Target, the molybdopterin synthase sulfur carrier subunit from Pseudomonadota: MIKVLFFARLKEQLGESSISVELVDGSDTNTLKEKLLARGEQWLALNDEAILMAVNQNHLSQVVTLNNGDEVAFFPPVTGG

Starting binder, a nanobody: QVQLQESGGGLVQAGGSLRLSCAASGRTSSIYQMGWFRQAPGKEREFVATVILDADYTVYADFVKGRFTLSRDNAKNMVYLQMNSLKPEDTAVYYCGAANSDDGTIPASDIDYWGQGTQVTVSS

Structure prediction before any mutation:
Amino acid sequence: MIKVLFFARLKEQLGESSISVELVDGSDTNTLKEKLLARGEQWLALNDEAILMAVNQNHLSQVVTLNNGDEVAFFPPVTGG
Amino acid sequence: QVQLQESGGGLVQAGGSLRLSCAASGRTSSIYQMGWFRQAPGKEREFVATVILDADYTVYADFVKGRFTLSRDNAKNMVYLQMNSLKPEDTAVYYCGAANSDDGTIPASDIDYWGQGTQVTVSS
């Protein structure tokens, strides 16, 4: 079970401040993102290359394996105002 | 407007510790995010750690690897960076940064306010 957090306009656009997601063993941050993108049209907001991600409070520059109890946060990019 | 003042930098031996402080003053109620960046000679300013104030949610750069801890004093608009197990490669000017919006990013280009920086030098 992975806890997923959304901040700022992502929270508002998705209607969620946090959700819990179940992933199979060996899943990674790509698997999580794909599962979120599949939830519906508003979730495509996560497909913006400027979206930032942190796992267990560590900002990521690469894909990492996710374990039960991990926390993943998504941050929106700065928009033009 | 917001002013940021860093303190606590200095010279320390490898393996040592320093505690940096950042005090925010002015229109601090508009600050959503506060954090630390650093810039070594000849390099770009890089993210170290930040806290999203409303959520009390802290994010660290991957290179920190548990050596640095960001904390804050909510009543004083103070953010601290406890730096342990310092290495010569941590030598840099450390900047406090703040953003007005939680739409801000971890890259330095989206920070709205900067302090003047405090030098940290780690000798071998």

The site on the target spans strands (Leu5, Leu52, Ala54, Glu71, Ala73, Phe75), loops (Phe7, Ala8, Gln57 to His59, Pro76 to Thr79) and the helical residues Arg9 and Lys11. The binder meets it mainly through CDR2 and CDR3. Numbering is sequential along each chain, not an antibody scheme.

All structures and binding changes here are computed predictions, not observations. Each variant is compared with the reference, the best design so far, beginning with the starting binder.

## Variant 1: position 57

Q: In CDR2, binder Tyr57 lies against target Leu5, Phe7, Gln57, Ala73 and Phe75, and both touches and hydrogen-bonds to Glu71. What does Tyr57→Gly do to affinity?

A: It lowers predicted affinity, and no reliable binding pose emerges. Removing the side chain probably leaves a largely hydrophobic patch uncovered.

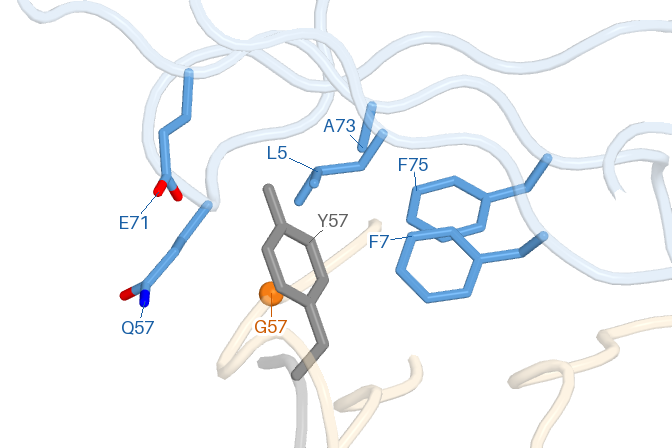
Tyr57→Gly, with the old side chain gray, the new residue orange, and target Leu5, Phe7, Glu71 and Phe75 blue. The close-ups each come from a single predicted structure, whose polar contacts are dashed; the text follows the consensus of the predictions, so the two can differ.

## Variant 2: position 103

Q: In CDR3, binder Asp103 forms a salt bridge with target Arg9. Suppose we introduce Asp103→Glu. What happens?

A: Predicted binding barely changes, so the reference stays. Glutamate keeps the salt bridge, and its extra length apparently adds nothing.

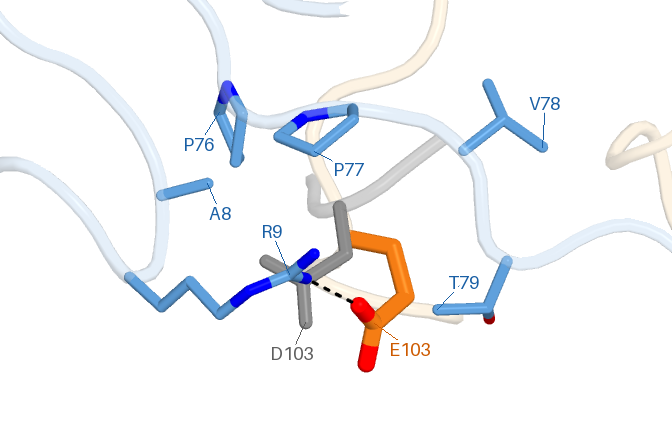
Asp103→Glu beside target Ala8, Arg9 and Pro76 to Thr79.

## Variant 3: positions 57, 106 and 110

Q: Binder Tyr57 covers the patch around target Phe7. In CDR3, Ile106 touches target Leu52 and His59, and Asp110 touches target Val78. What's the likely effect of Tyr57→Phe/Ile106→Phe/Asp110→Met?

A: A predicted loss in binding, with the binder's placement uncertain. Phenylalanine lacks the hydroxyl that bonds to target Glu71, but either CDR3 swap could also be responsible.

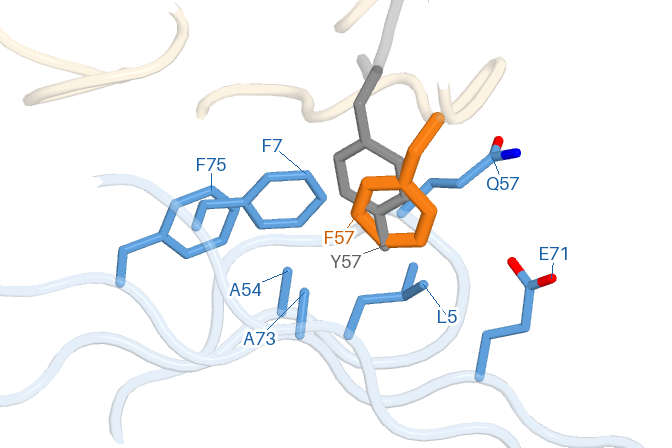
Tyr57→Phe among target Leu5, Phe7, Glu71 and Phe75.

## Variant 4: positions 57, 59 and 107

Q: Near binder Tyr57 and its patch, Val59 rests on target Ala54, His59 and Phe75, while CDR3's Pro107 grazes target Leu52. What does Tyr57→Trp/Val59→Gln/Pro107→Leu do to affinity?

A: It lowers computed affinity, leaving no dependable structure. A bulkier ring, a polar glutamine or a loosened loop might each hurt, and we cannot separate them.

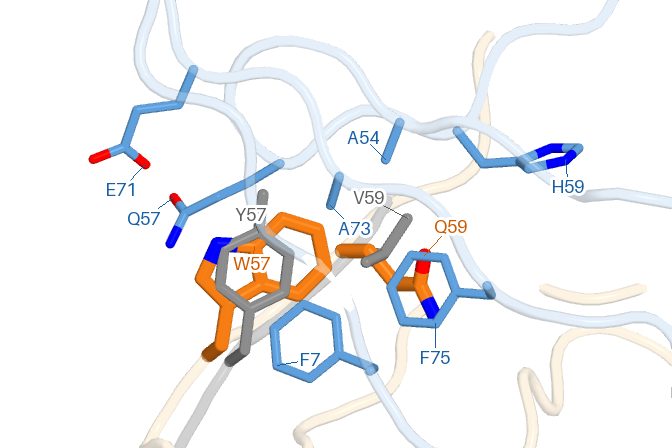
Tyr57→Trp/Val59→Gln with target Phe7, Ala54, His59, Glu71 and Phe75.

## Variant 5: positions 32, 102 and 103

Q: Binder Tyr32, in CDR1, brushes target Phe7 and Ala8. In CDR3, Asp102 rests on target Ala8 and Asp103 pairs with target Arg9. Suppose we make Tyr32→Gly/Asp102→Thr/Asp103→Asn. What follows?

A: Little predicted change, and the reference stands. Gly32 makes no lasting contact, Thr102 grazes target Ala8, and Asn103 leans on it in place of the salt bridge. Binder Val59 also leaves target Ala54. The bridge seems dispensable, unless the other swaps compensate.

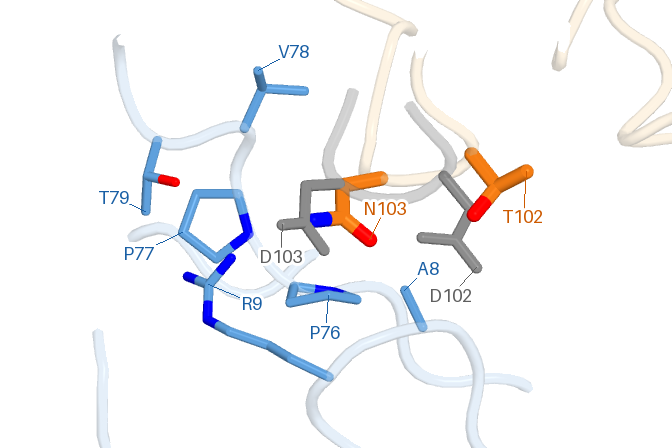
Asp102→Thr/Asp103→Asn near target Ala8, Arg9 and Pro76 to Thr79.

## Variant 6: positions 32, 55 and 59

Q: Binder Tyr32 skims target Phe7 and Ala8, CDR2's Ala55 sits against that Phe7, and binder Val59 meets target Ala54, His59 and Phe75. What's the likely effect of Tyr32→Met/Ala55→Gly/Val59→Leu?

A: No real change is predicted, and these swaps are dropped. Met32 and Gly55 have no stable partners, Leu59 touches target Gln57, Asn58 and His59, and binder Tyr57 loses its contact and bond with target Glu71. Gains may offset losses, or these contacts may matter little.

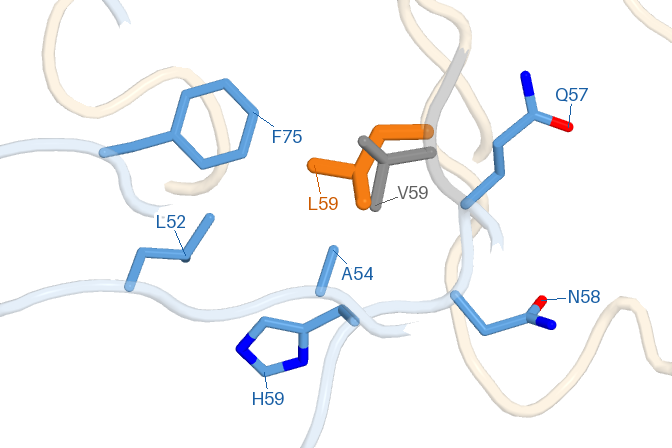
Val59→Leu with target Ala54, Gln57, Asn58, His59 and Phe75.

## Variant 7: position 104

Q: Binder Gly104, in CDR3, only just reaches target Pro76 and Val78. What does Gly104→Asp do to affinity?

A: It lowers modelled affinity, and the pose becomes uncertain. A carboxylate plausibly pays to shed water among these nonpolar neighbours.

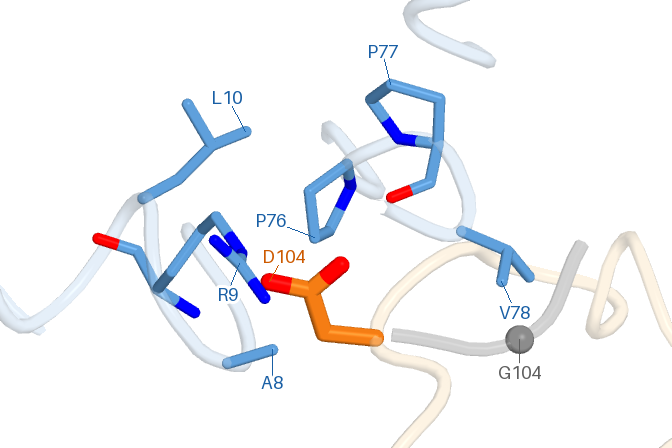
Gly104→Asp laid onto the reference pose, near target Arg9, Pro76 and Val78.

## Variant 8: position 104

Q: Suppose the same binder glycine, beside target Pro76 and Val78, takes the swap Gly104→Phe. What happens to binding?

A: It is predicted to improve, and this becomes the reference. The ring settles against target Leu52 and Phe75, while binder Asp103 gains contact with target Val78 and a hydrogen bond to the target's Thr79 backbone. Burying hydrophobic surface that glycine cannot reach probably explains much of the gain.

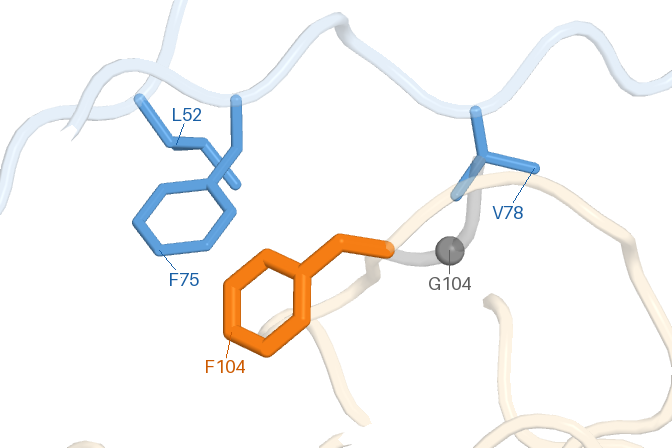
Gly104→Phe with target Leu52, Phe75 and Val78.

## Variant 9: position 57

Q: Binder Tyr57 still covers target Leu5, Phe7, Gln57, Ala73 and Phe75 and bonds to Glu71. What's the likely effect of Tyr57→Asp?

A: A large predicted loss, with no trustworthy pose. Aspartate gives up the ring's packing, as glycine does, and may also repel target Glu71.

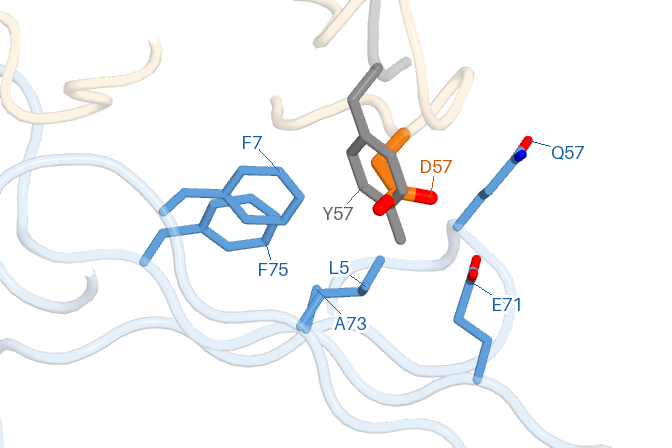
Tyr57→Asp among target Leu5, Phe7, Glu71 and Phe75.

## Variant 10: positions 57, 104 and 110

Q: Binder Tyr57 and Phe104 share target Phe75, with Phe104 also reaching target Leu52. Binder Asp110 touches target Val78. What does Tyr57→Gly/Phe104→His/Asp110→Leu do to affinity?

A: It sharply lowers predicted affinity, and the binder cannot be placed reliably. Tyr57→Gly hurts alone in the starting binder, so it probably contributes. The shares of the more polar His104 and of Leu110 are unknown.

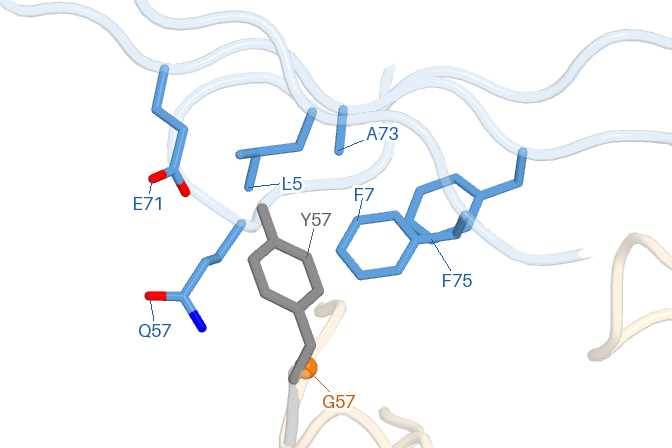
Tyr57→Gly laid onto the reference pose, with target Leu5, Phe7, Glu71 and Phe75.

## Variant 11: positions 54, 55 and 104

Q: In CDR2, Asp54 has no regular target partner and Ala55 touches target Phe7. Binder Phe104 lies on target Leu52 and Phe75. Suppose we introduce Asp54→Glu/Ala55→Asp/Phe104→Leu. What happens?

A: Computed binding improves, and all three swaps enter the reference. Asp55 keeps the Phe7 contact and adds a salt bridge to target Lys11, while Leu104 retains both hydrophobic partners. Glu54 remains unengaged, and binder Ile52 loses target Phe7. The new charge pair is a plausible cause, though no swap is isolated here.

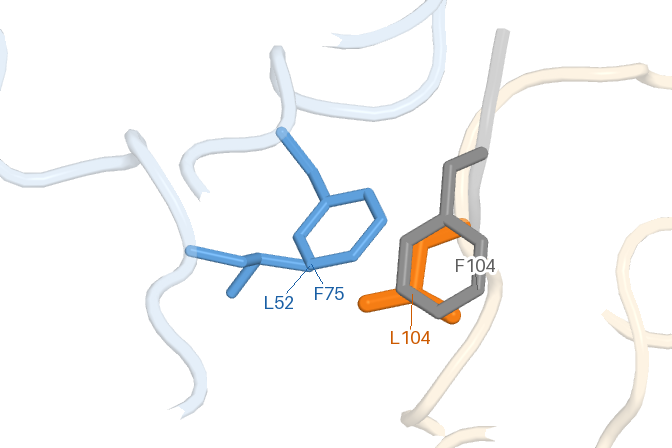
Phe104→Leu with target Leu52 and Phe75.

## Variant 12: position 103

Q: Binder Asp103 now pairs with target Arg9, touches Pro77 and Val78, and bonds to the Thr79 backbone. What's the likely effect of Asp103→Ser?

A: A large predicted gain, giving a new reference. Ser103 forgoes the salt bridge, hydrogen-bonds to the backbone of target Pro76, and nestles against Pro76 and Val78. Binder Ser101 now reaches target Val78, and binder Asp102 bonds to both backbone and side chain of target Thr79. A small hydroxyl side chain seems to let this stretch of CDR3 fit more closely.

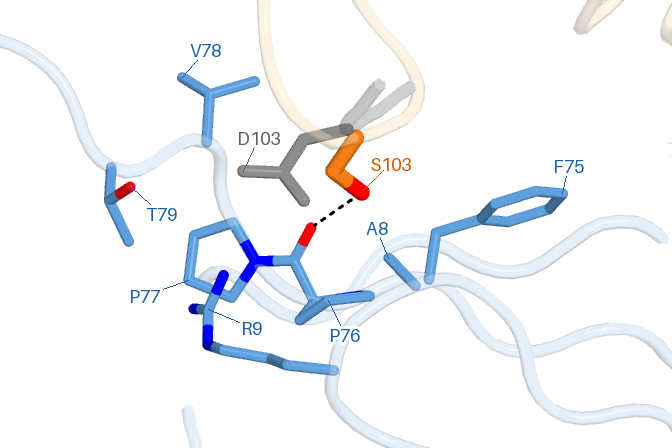
Asp103→Ser beside target Arg9 and Phe75 to Thr79.

## Variant 13: positions 102, 103 and 104

Q: Binder Asp102 bonds to target Thr79, Ser103 to the target's Pro76 backbone, and Leu104 covers target Leu52 and Phe75. What does Asp102→His/Ser103→Thr/Leu104→Asn do to affinity?

A: It greatly lowers modelled affinity. His102 disengages, Thr103 keeps only target Val78, Asn104 keeps only target Leu52, and binder Ser101 loses its contact. Lost hydrogen bonds and reduced packing probably both matter, but no single swap can be blamed.

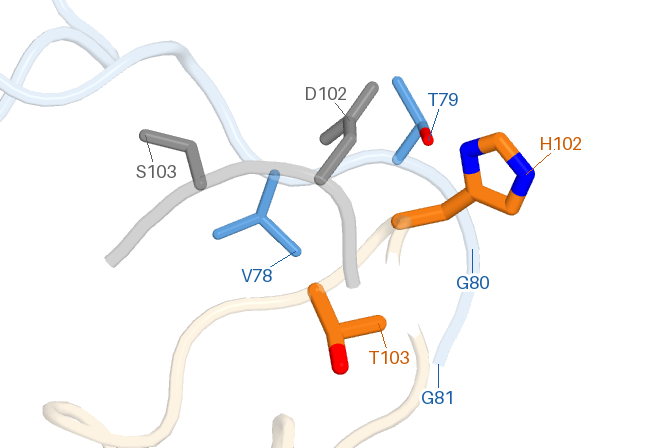
Asp102→His/Ser103→Thr, with the reference binder laid onto the new pose, near target Val78 to Gly81.

## Variant 14: position 105

Q: Binder Thr105, in CDR3, makes only glancing contact with target Val78. Suppose we make Thr105→Pro. What happens to binding?

A: It is predicted to weaken greatly, with no convincing pose. So slight a contact does not explain this. Proline restricts the backbone and removes its amide hydrogen, which may distort the neighbouring binding residues.

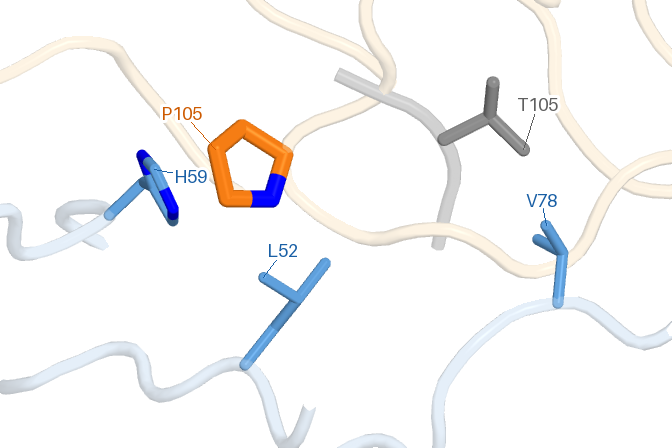
Thr105→Pro laid onto the reference pose, with target Leu52, His59 and Val78.

## Variant 15: position 57

Q: Binder Tyr57 spans the patch around target Phe7 and Phe75, bonding to the acidic Glu71. What's the likely effect of Tyr57→Lys?

A: A large computed loss, with the complex left uncertain. Lysine could in principle pair with the glutamate, but its flexible chain probably cannot replace a broad, flat ring.

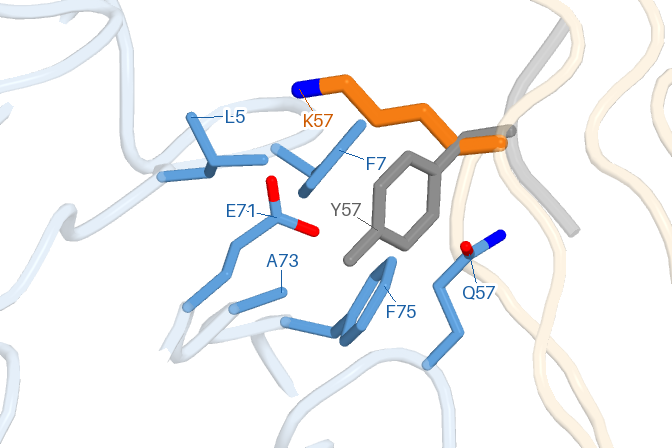
Tyr57→Lys laid onto the reference pose, among target Leu5, Phe7, Glu71 and Phe75.

## Variant 16: position 55

Q: Binder Asp55 touches target Phe7 and pairs with Lys11. What does Asp55→Tyr do to affinity?

A: It lowers predicted affinity. Tyr55 still meets target Phe7, but the salt bridge is gone, and binder Asp102 loses its packing against target Thr79. This suggests that charge is more useful here than aromatic bulk.

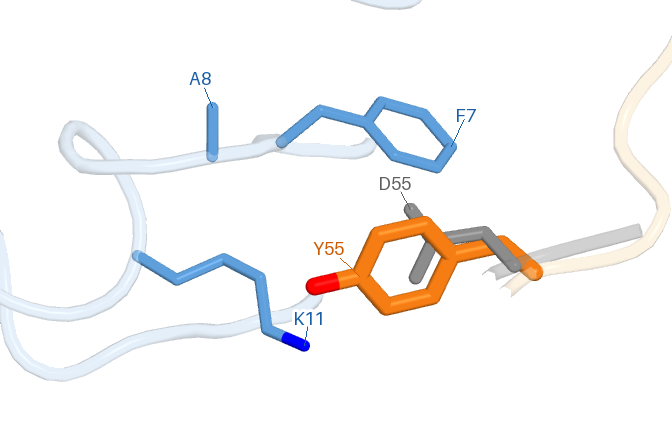
Asp55→Tyr with target Phe7, Ala8 and Lys11.

## Variant 17: position 103

Q: Binder Ser103 touches target Pro76 and Val78 and bonds to the Pro76 backbone. Suppose we introduce Ser103→Val. What happens?

A: Predicted binding weakens sharply. Valine touches both residues but loses the hydrogen bond. Binder Ser101 also leaves target Val78, and binder Asp102 loses its bonds to target Thr79. The hydroxyl probably matters, and shape may too, since branched threonine also misses the bond in variant 13, albeit alongside other swaps.

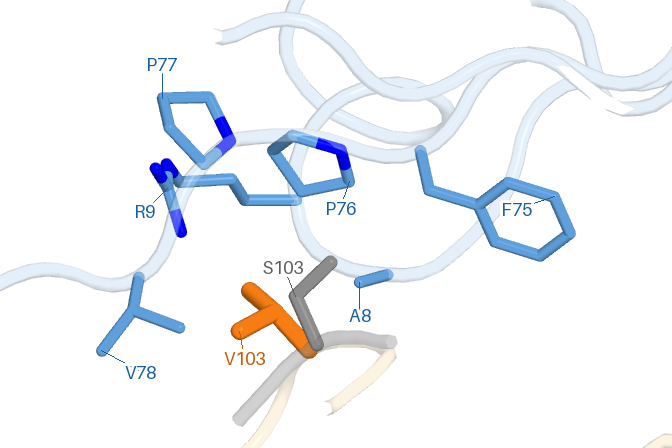
Ser103→Val beside target Arg9 and Phe75 to Val78.

## What this target wants

The best design is variant 12, carrying Asp54→Glu/Ala55→Asp/Asp103→Ser/Gly104→Leu relative to the start. It is predicted to bind far better than the starting binder, with a confidently modelled interface.

Its sequence: QVQLQESGGGLVQAGGSLRLSCAASGRTSSIYQMGWFRQAPGKEREFVATVILEDDYTVYADFVKGRFTLSRDNAKNMVYLQMNSLKPEDTAVYYCGAANSDSLTIPASDIDYWGQGTQVTVSS

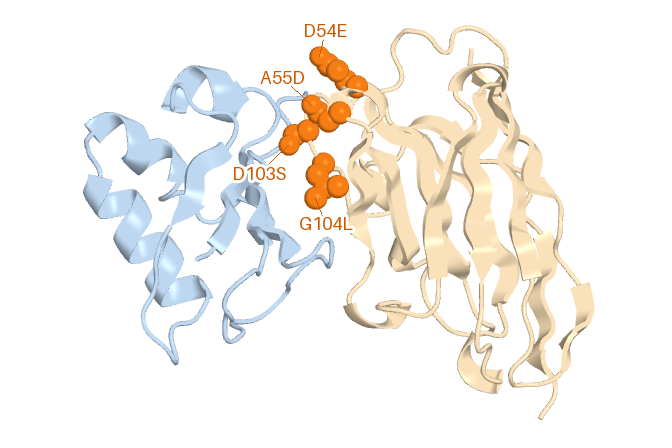
The final complex, with the target pale blue, the binder pale orange, and side chains that differ from the start as orange spheres.

In CDR2, the predictions favor tyrosine at 57, covering target Leu5, Phe7, Ala73 and Phe75. Every variant replacing it fares worse, although the other aromatics appear only alongside further swaps. They also favor aspartate at 55, facing target Lys11. Binder Ile52 and Val59 add packing against target Phe75, while the backbone of binder Thr58 and Tyr60 bonds to the target's Gln57 to His59 loop.

In CDR3, they favor a hydrophobic leucine or phenylalanine at 104, against target Leu52 and Phe75. At 103 they favor serine, whose fit along the target's Pro76 to Thr79 stretch, together with binder Ser101 and Asp102, appears worth more than a salt bridge to target Arg9.

They argue against glycine or charge at binder position 57, tyrosine in place of Asp55, valine at 103, aspartate at 104 and proline at 105.